The binder covers a largely helical face of an IS1 family transposase from Methanococcales, where leucine, isoleucine and aromatic side chains lie among charged ones. The starting design, a 63-residue minibinder, lays its first two helices across this surface. All structures and outcomes here are computed predictions, not measurements.

Target sequence: MNWIGEFKKKDSEKEIIPNYAGTHIEVDEMYSFIKTKSNKAWIWVAIDKYTGLIVAHKTGDRSEETLKELLKEIPNKIVNKCIFYTDKWKAYNILPKDRHVVGKKYTRRVERVFLTFRSSYARLVRRSIRYSKSKEIHNIILDLLVYFYNEKIMSNYEK

Starting binder: NEELEKIFKRLVKKVTKRGDIDLFEFAFEFVSDYNKEDGELFKELLKEQSPEEYEEVIERIKQ

This is the structural model for those sequences.
């Protein structure tokens, strides 16, 4: 998703992006809550600390390699200059030390995103919806959750 | 909407390749809970890509 580049290029009066968008990025990971027949996966999310927009997400294991793949999804203009906020998990040791702040209290945006995802998904499951529980479908459901989360954030800026 | 169309096209390919009508029904209801217009867009993309599966899906979601 190319949210920041498009956001910053708009000249609509309804689009108000803070000058500091893309400068502070929260990253966190959690076991996936989306039912799947495959091995459990971890969901990684990178969120702009000021706007609340998700700038990248990735499913995988809990390794440095998966984090590297997540970072590749962040626009280069952001990933090469931003300050990262994470917990102490060892995979985060690959982040540049001069641009890395550690502390679980600094990832509150990501925590709220995960709660929102769980709530949205639980609502749909309660309707007894049948579907193939493959890894591919897991990732499409996650893509939809991310998309609609970002759309709601974007709508708040438009009023 | 361009981002959403990309997601929908990936989903339609999976539905078409596997003939998985249940997946389409799930995704249609999921999307429509957020925005009914987006649900209609998703149906239109399925119709364009896979008219046979579209006809079957429409029969299943008659409401």
């Amino acid at each position: 998703m190319n949210w920041i580049g498009e956001f910053k290029k708009k000249d609509s009066e309804k689009e108000i992006i803070p000058n500091y968008a893309g400068t502070h990025i929260e990253v966190d990971e959690m076991y996936s809550f989306i039912k799947t027949k495959s091995n459990k996966a971890w969901i990684w999310v990178a969120i702009d600390k000021y706007t609340g927009l998700i700038v990248a997400h990735k499913t995988g294991d809990r390794s440095e390699e998966t984090l590297k793949e997540l970072l590749k999804e962040i626009p280069n203009k952001i990933v090469n200059k931003c300050i990262f906020y994470t917990d102490k998990w060892k995979a985060y040791n690959i982040l540049p030390k001069d641009r890395h702040v550690v502390g679980k209290k600094y990832t509150r945006r990501v925590e709220r995103v995960f709660l929102t995802f769980r709530s949205s998904y639980a609502r749909l499951v309660r309707r007894s919806i049948r579907y193939s529980k493959s890894k591919e479908i897991h990732n499409i459901i996650l893509d939809l959750l991310v998309y609609f989360y970002n759309e709601k954030i974007m709508s708040n800026y438009e009023k | 909407n361009e981002e959403l169309e990309k997601i929908f096209k990936r989903l339609v390919k999976k539905v078409t390749k596997r003939g998985d009508i249940d997946l389409f029904e799930f995704a249609f209801e999921f999307v429509s809970d957020y925005n009914k217009e987006d649900g209609e867009l998703f149906k239109e993309l399925l119709k364009e890509q896979s008219p046979e599966e579209y006809e079957e899906v429409i029969e299943r979601i008659k409401q």

Binder helix 1 runs along target E136, I140, D143, L144 and Y147, while helix 2 meets target L124, R127, I141, L145 and F148. Each variant is made from the running best, initially the starting design, and compared with it.

The variant F8→W/E29→R/V31→I is predicted to bind more weakly. The binder shifts, and W8 loses the phenylalanine's faint touch on target L144, although I31 still meets target F148. Reversing the charge at position 29 removes a salt bridge to target R127. The cost cannot be assigned to any one change.

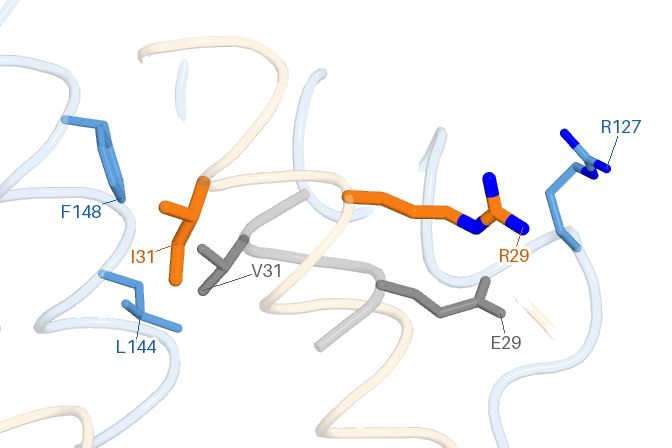
V31→I and E29→R near target R127, L144 and F148, with old side chains in gray, new ones in orange and target residues in blue. The close-ups each come from a single predicted structure, whose polar contacts are dashed; the text goes by what most predictions agree on, which may be fewer bonds.

On its own, E29→A is predicted to be neutral. Alanine gives up the salt bridge and only grazes target L124 and R127. That ion pair evidently adds little, as is common where water competes for the charges. The starting design stays in place.

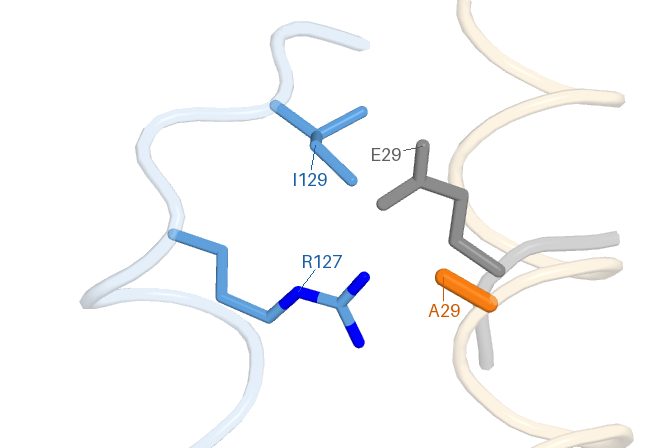
E29→A beside target R127 and I129.

L23→A leaves predicted binding about the same. The shorter helix 2 side chain still reaches target I137, although binder F26 loses contact with target I129. Leucine's bulk seems dispensable here, but the change is not kept.

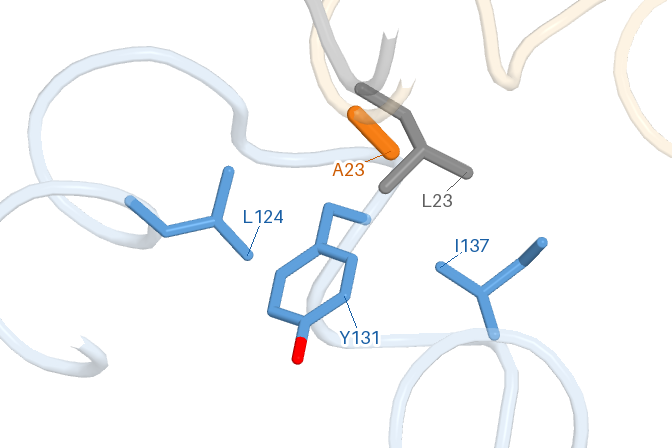
L23→A near target L124, Y131 and I137, with the old binder laid onto the new pose.

Together, E3→L/R10→Y/V31→M are predicted to destabilize the complex severely. Previously, binder E3 lay against target M1 and Y147, R10 paired with target D143, and V31 touched target F148. Tyrosine cannot replace the salt bridge, and methionine needs more room than valine, but without a reliable model of the bound variant these remain possible causes.

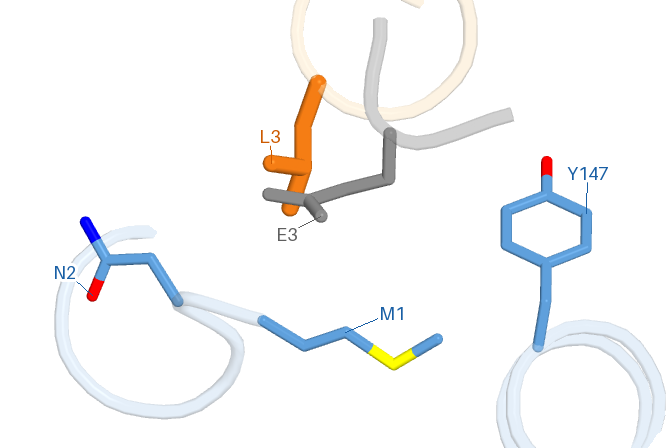
E3→L near target M1, N2 and Y147, with the variant laid onto the earlier pose.

Weaker binding is predicted for E3→Q/F26→L/E29→F. The changes remove two negative charges and the ring at position 26 that rested on target I129, Y131 and I141. The variant's placement is too uncertain to show which matters.

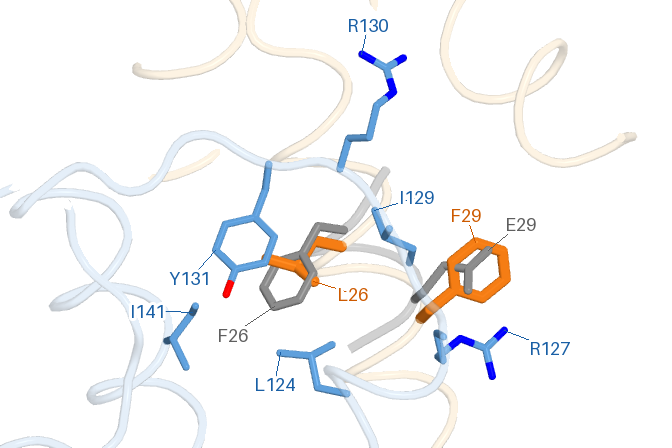
F26→L and E29→F near target L124, R127, I129, Y131 and I141.

The combination L23→V/F26→L/A27→V is predicted to stabilize the complex. Along helix 2, position 23 moves from target I137 to Y131, L26 settles on target L124, and V27 brushes target L144, where alanine had no steady partner. Binder F8, K14 and D38 gain contacts with target L144, I140 and F148, respectively, while the D20 hydrogen bond and D33 salt bridge disappear. Since F26→L also appeared in the preceding variant, its context probably matters. All three changes are carried forward in the new running best.

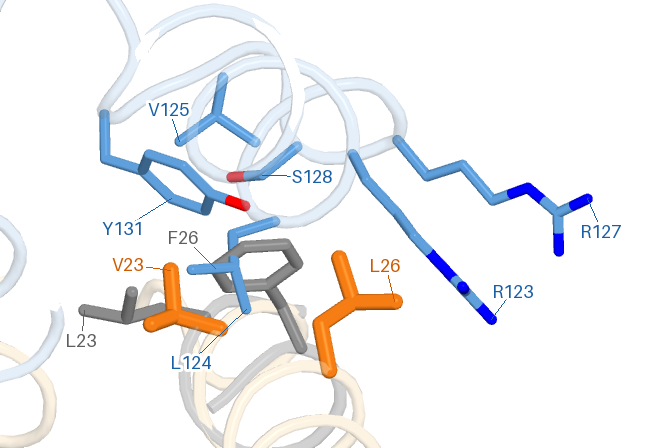
F26→L and L23→V near target R123, L124, R127 and Y131, with the old binder laid onto the new pose.

Tested alone, V31→I is predicted to be deleterious. Both side chains rest on target F148, so the contacts do not explain the loss. Room for an extra methylene group may simply be lacking.

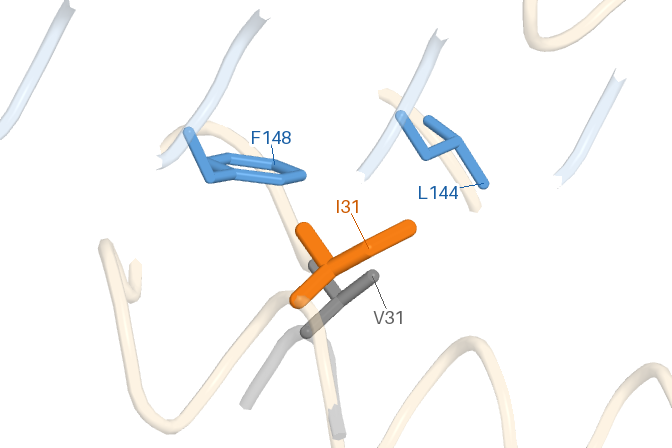
V31→I beside target L144 and F148.

L4→N/D22→Y/F30→N is predicted to bind much more weakly, and the model finds no dependable placement for it. Binder D22 had only skimmed target S128, but L4 covered target Y147 and F148, and F30 covered target L124 and L145. Small polar amides are poor substitutes on such nonpolar surfaces, which plausibly accounts for much of the loss.

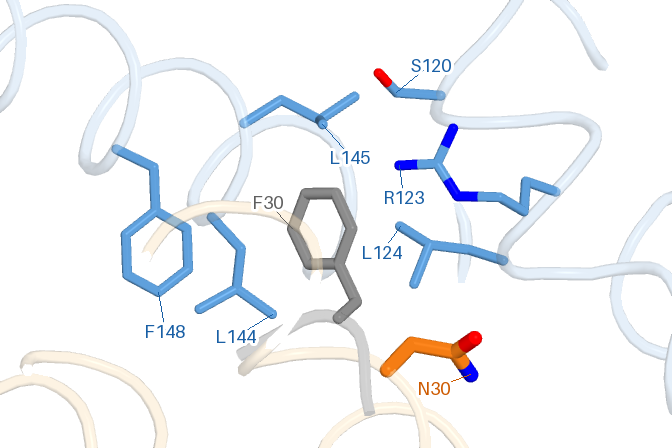
F30→N near target L124, L144, L145 and F148.

With E3→H/L4→D, the predicted destabilization is large. H3 loses the contact with target Y147, and D4 trades leucine's aromatic neighbors for a position near the like charge of target E151. The binder shifts, and its I7 and F8 leave target L144. New contacts elsewhere, including a salt bridge from binder K14 to target D143, apparently cannot compensate.

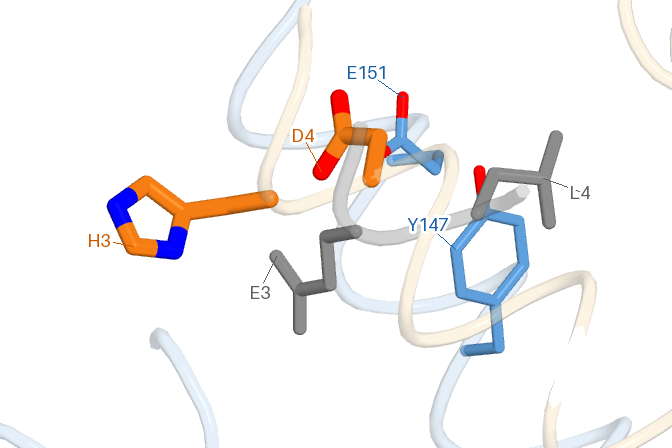
L4→D and E3→H near target Y147 and E151, with the old binder laid onto the new pose.

The variant L4→R/Y34→I/D38→P is predicted to weaken binding. I34 and P38, the latter in helix 3, keep their predecessors' contact with target F148. R4 leaves the aromatic pair to form salt bridges with target E151 and E158, and in the shifted pose binder I7 loses target D143 and L144. Even well-matched charges may be a poor exchange for the original packing.

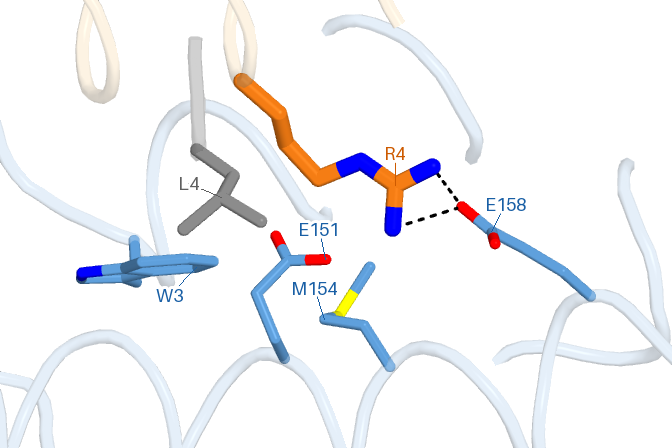
L4→R near target W3, E151, M154 and E158, with the old binder laid onto the new pose.

R10→F/R18→F/V31→A is predicted to be strongly deleterious. The three positions still touch target I140, I137 and F148, respectively, but F10 cannot form the salt bridge to target D143, and A31 offers less surface. Binder F30 also loses target L124. Any of these could contribute, and the added aromatic rings do not make up the difference.

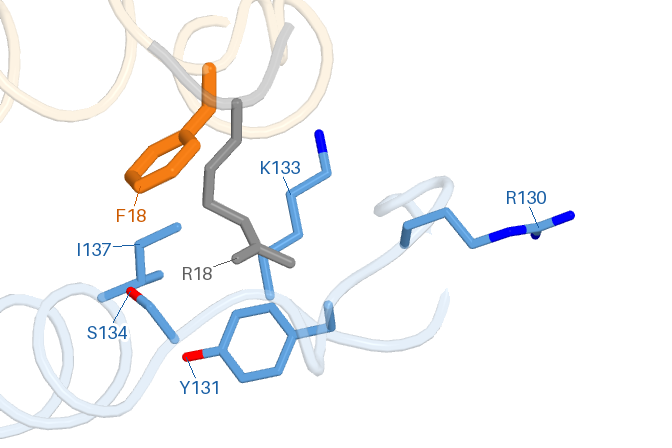
R18→F near target K133, S134 and I137.

Predicted affinity is essentially unchanged by R18→H/F30→L. Histidine loses arginine's contact with target I137, while L30 keeps target L124 but not L145. Position 30 thus appears to tolerate a smaller hydrophobic side chain. Neither change is retained.

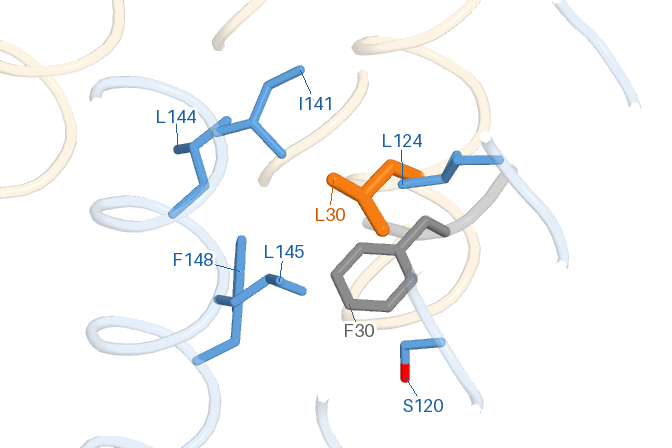
F30→L near target L124, L144, L145 and F148.

For D20→M/V27→Y/Y34→F, far weaker binding is predicted. The binder adopts a different pose, with Y27 on target F148 and F34 displaced from that ring to target S155. In the loop, M20 loses the aspartate's light contact with target R130 and Y131. Tyrosine may be too large for the space beside target L144, though this variant does not isolate it.

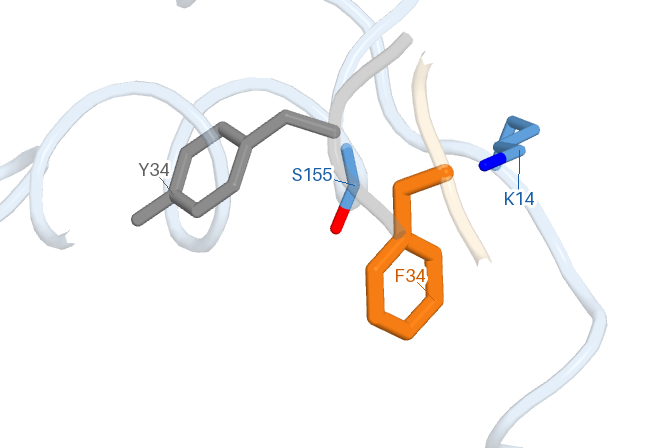
Y34→F near target K14 and S155, with the old binder laid onto the new pose.

L4→Q/R18→P is predicted to destabilize the complex greatly, leaving no trustworthy bound arrangement. Glutamine puts a polar group where leucine met target Y147 and F148. Proline removes the arginine that lay on target I137 and, lacking a backbone NH, may distort the end of helix 1.

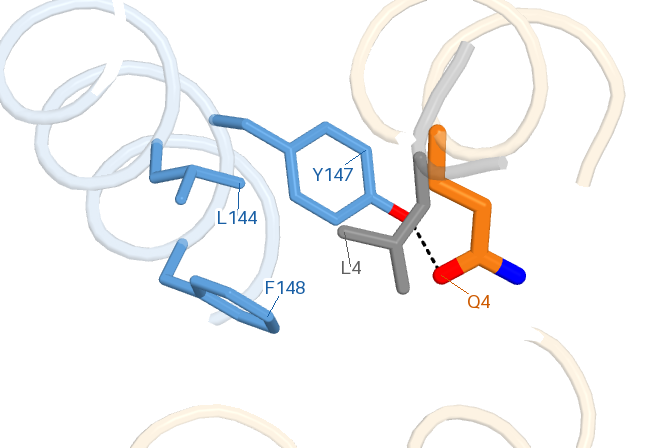
L4→Q near target L144, Y147 and F148.

The single change R18→E is predicted to tighten binding. Glutamate preserves the contact with target I137 and adds a hydrogen bond to target S134. That bond is a likely source of the gain, which comes despite the nearby negative charge of target E136 and the loss of contact between binder L26 and target L124. E18 joins the running best.

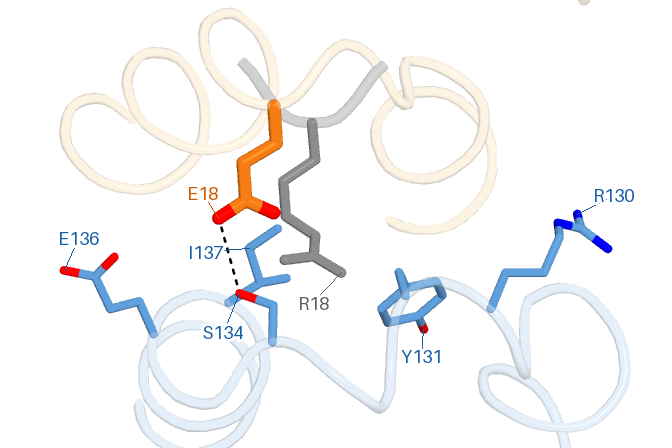
R18→E near target S134, E136 and I137.

L4→I/Y34→Q is predicted to be beneficial. I4 keeps leucine's hold on target Y147 and F148, and Q34 lies against F148 as tyrosine did. Elsewhere, binder K14 gains target I137 and L26 gains target R123. Because the changed positions keep their partners, a subtle improvement in fit is plausible, but the credit cannot be divided. Both changes are kept.

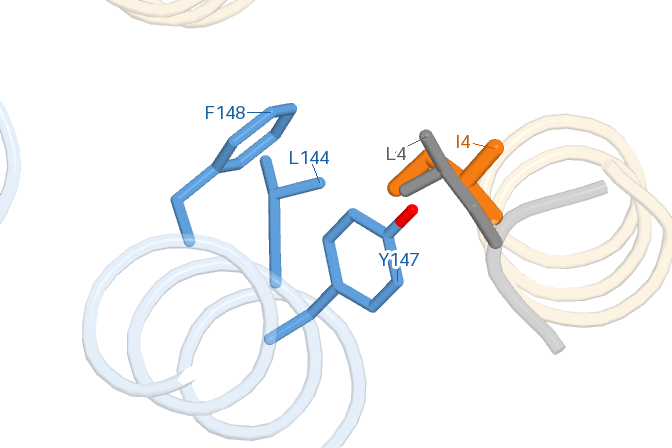
L4→I beside target L144, Y147 and F148.

This last variant is the best overall, carrying L4→I/R18→E/L23→V/F26→L/A27→V/Y34→Q. It is predicted to bind far more tightly than the starting design, and its interface is modelled with confidence.

Final binder: NEEIEKIFKRLVKKVTKEGDIDVFELVFEFVSDQNKEDGELFKELLKEQSPEEYEEVIERIKQ

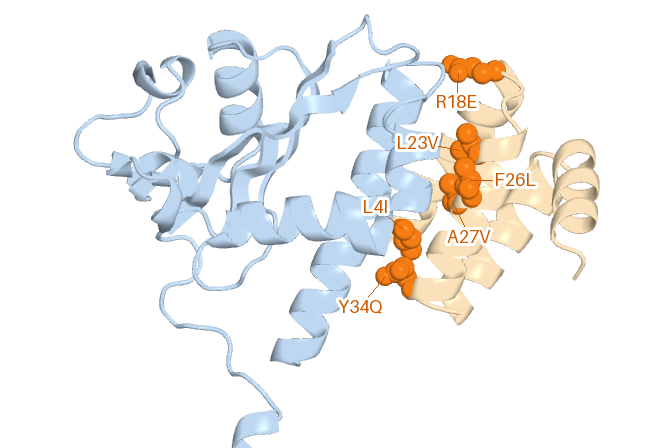
The final complex, with the target in pale blue, the binder in pale orange and side chains that differ from the start as orange spheres.

The predictions favor a binder that covers the target's nonpolar strip with closely fitting side chains. On helix 1, position 4 suits leucine or isoleucine against target Y147 and F148, while binder I7, F8, L11 and V15 cover target L144, I141, I140 and I137. On helix 2, position 30 suits phenylalanine, with leucine tolerated, over the patch around target L124. Valine is favored at binder position 31, where even isoleucine is predicted to cost affinity, and the combination V23, L26 and V27 fits well. Position 34 can meet target F148 without an aromatic ring.

Around this core, the favored design pairs binder R10 with target D143 and binder K14 with target E136, and places E18 within hydrogen-bonding reach of target S134. The starting salt bridge from position 29 appears optional. The changes to avoid, judged mostly from combined variants, are polar or charged residues at binder position 4, asparagine at 30, a bulky ring at 27, proline at 18 and loss of the arginine at 10.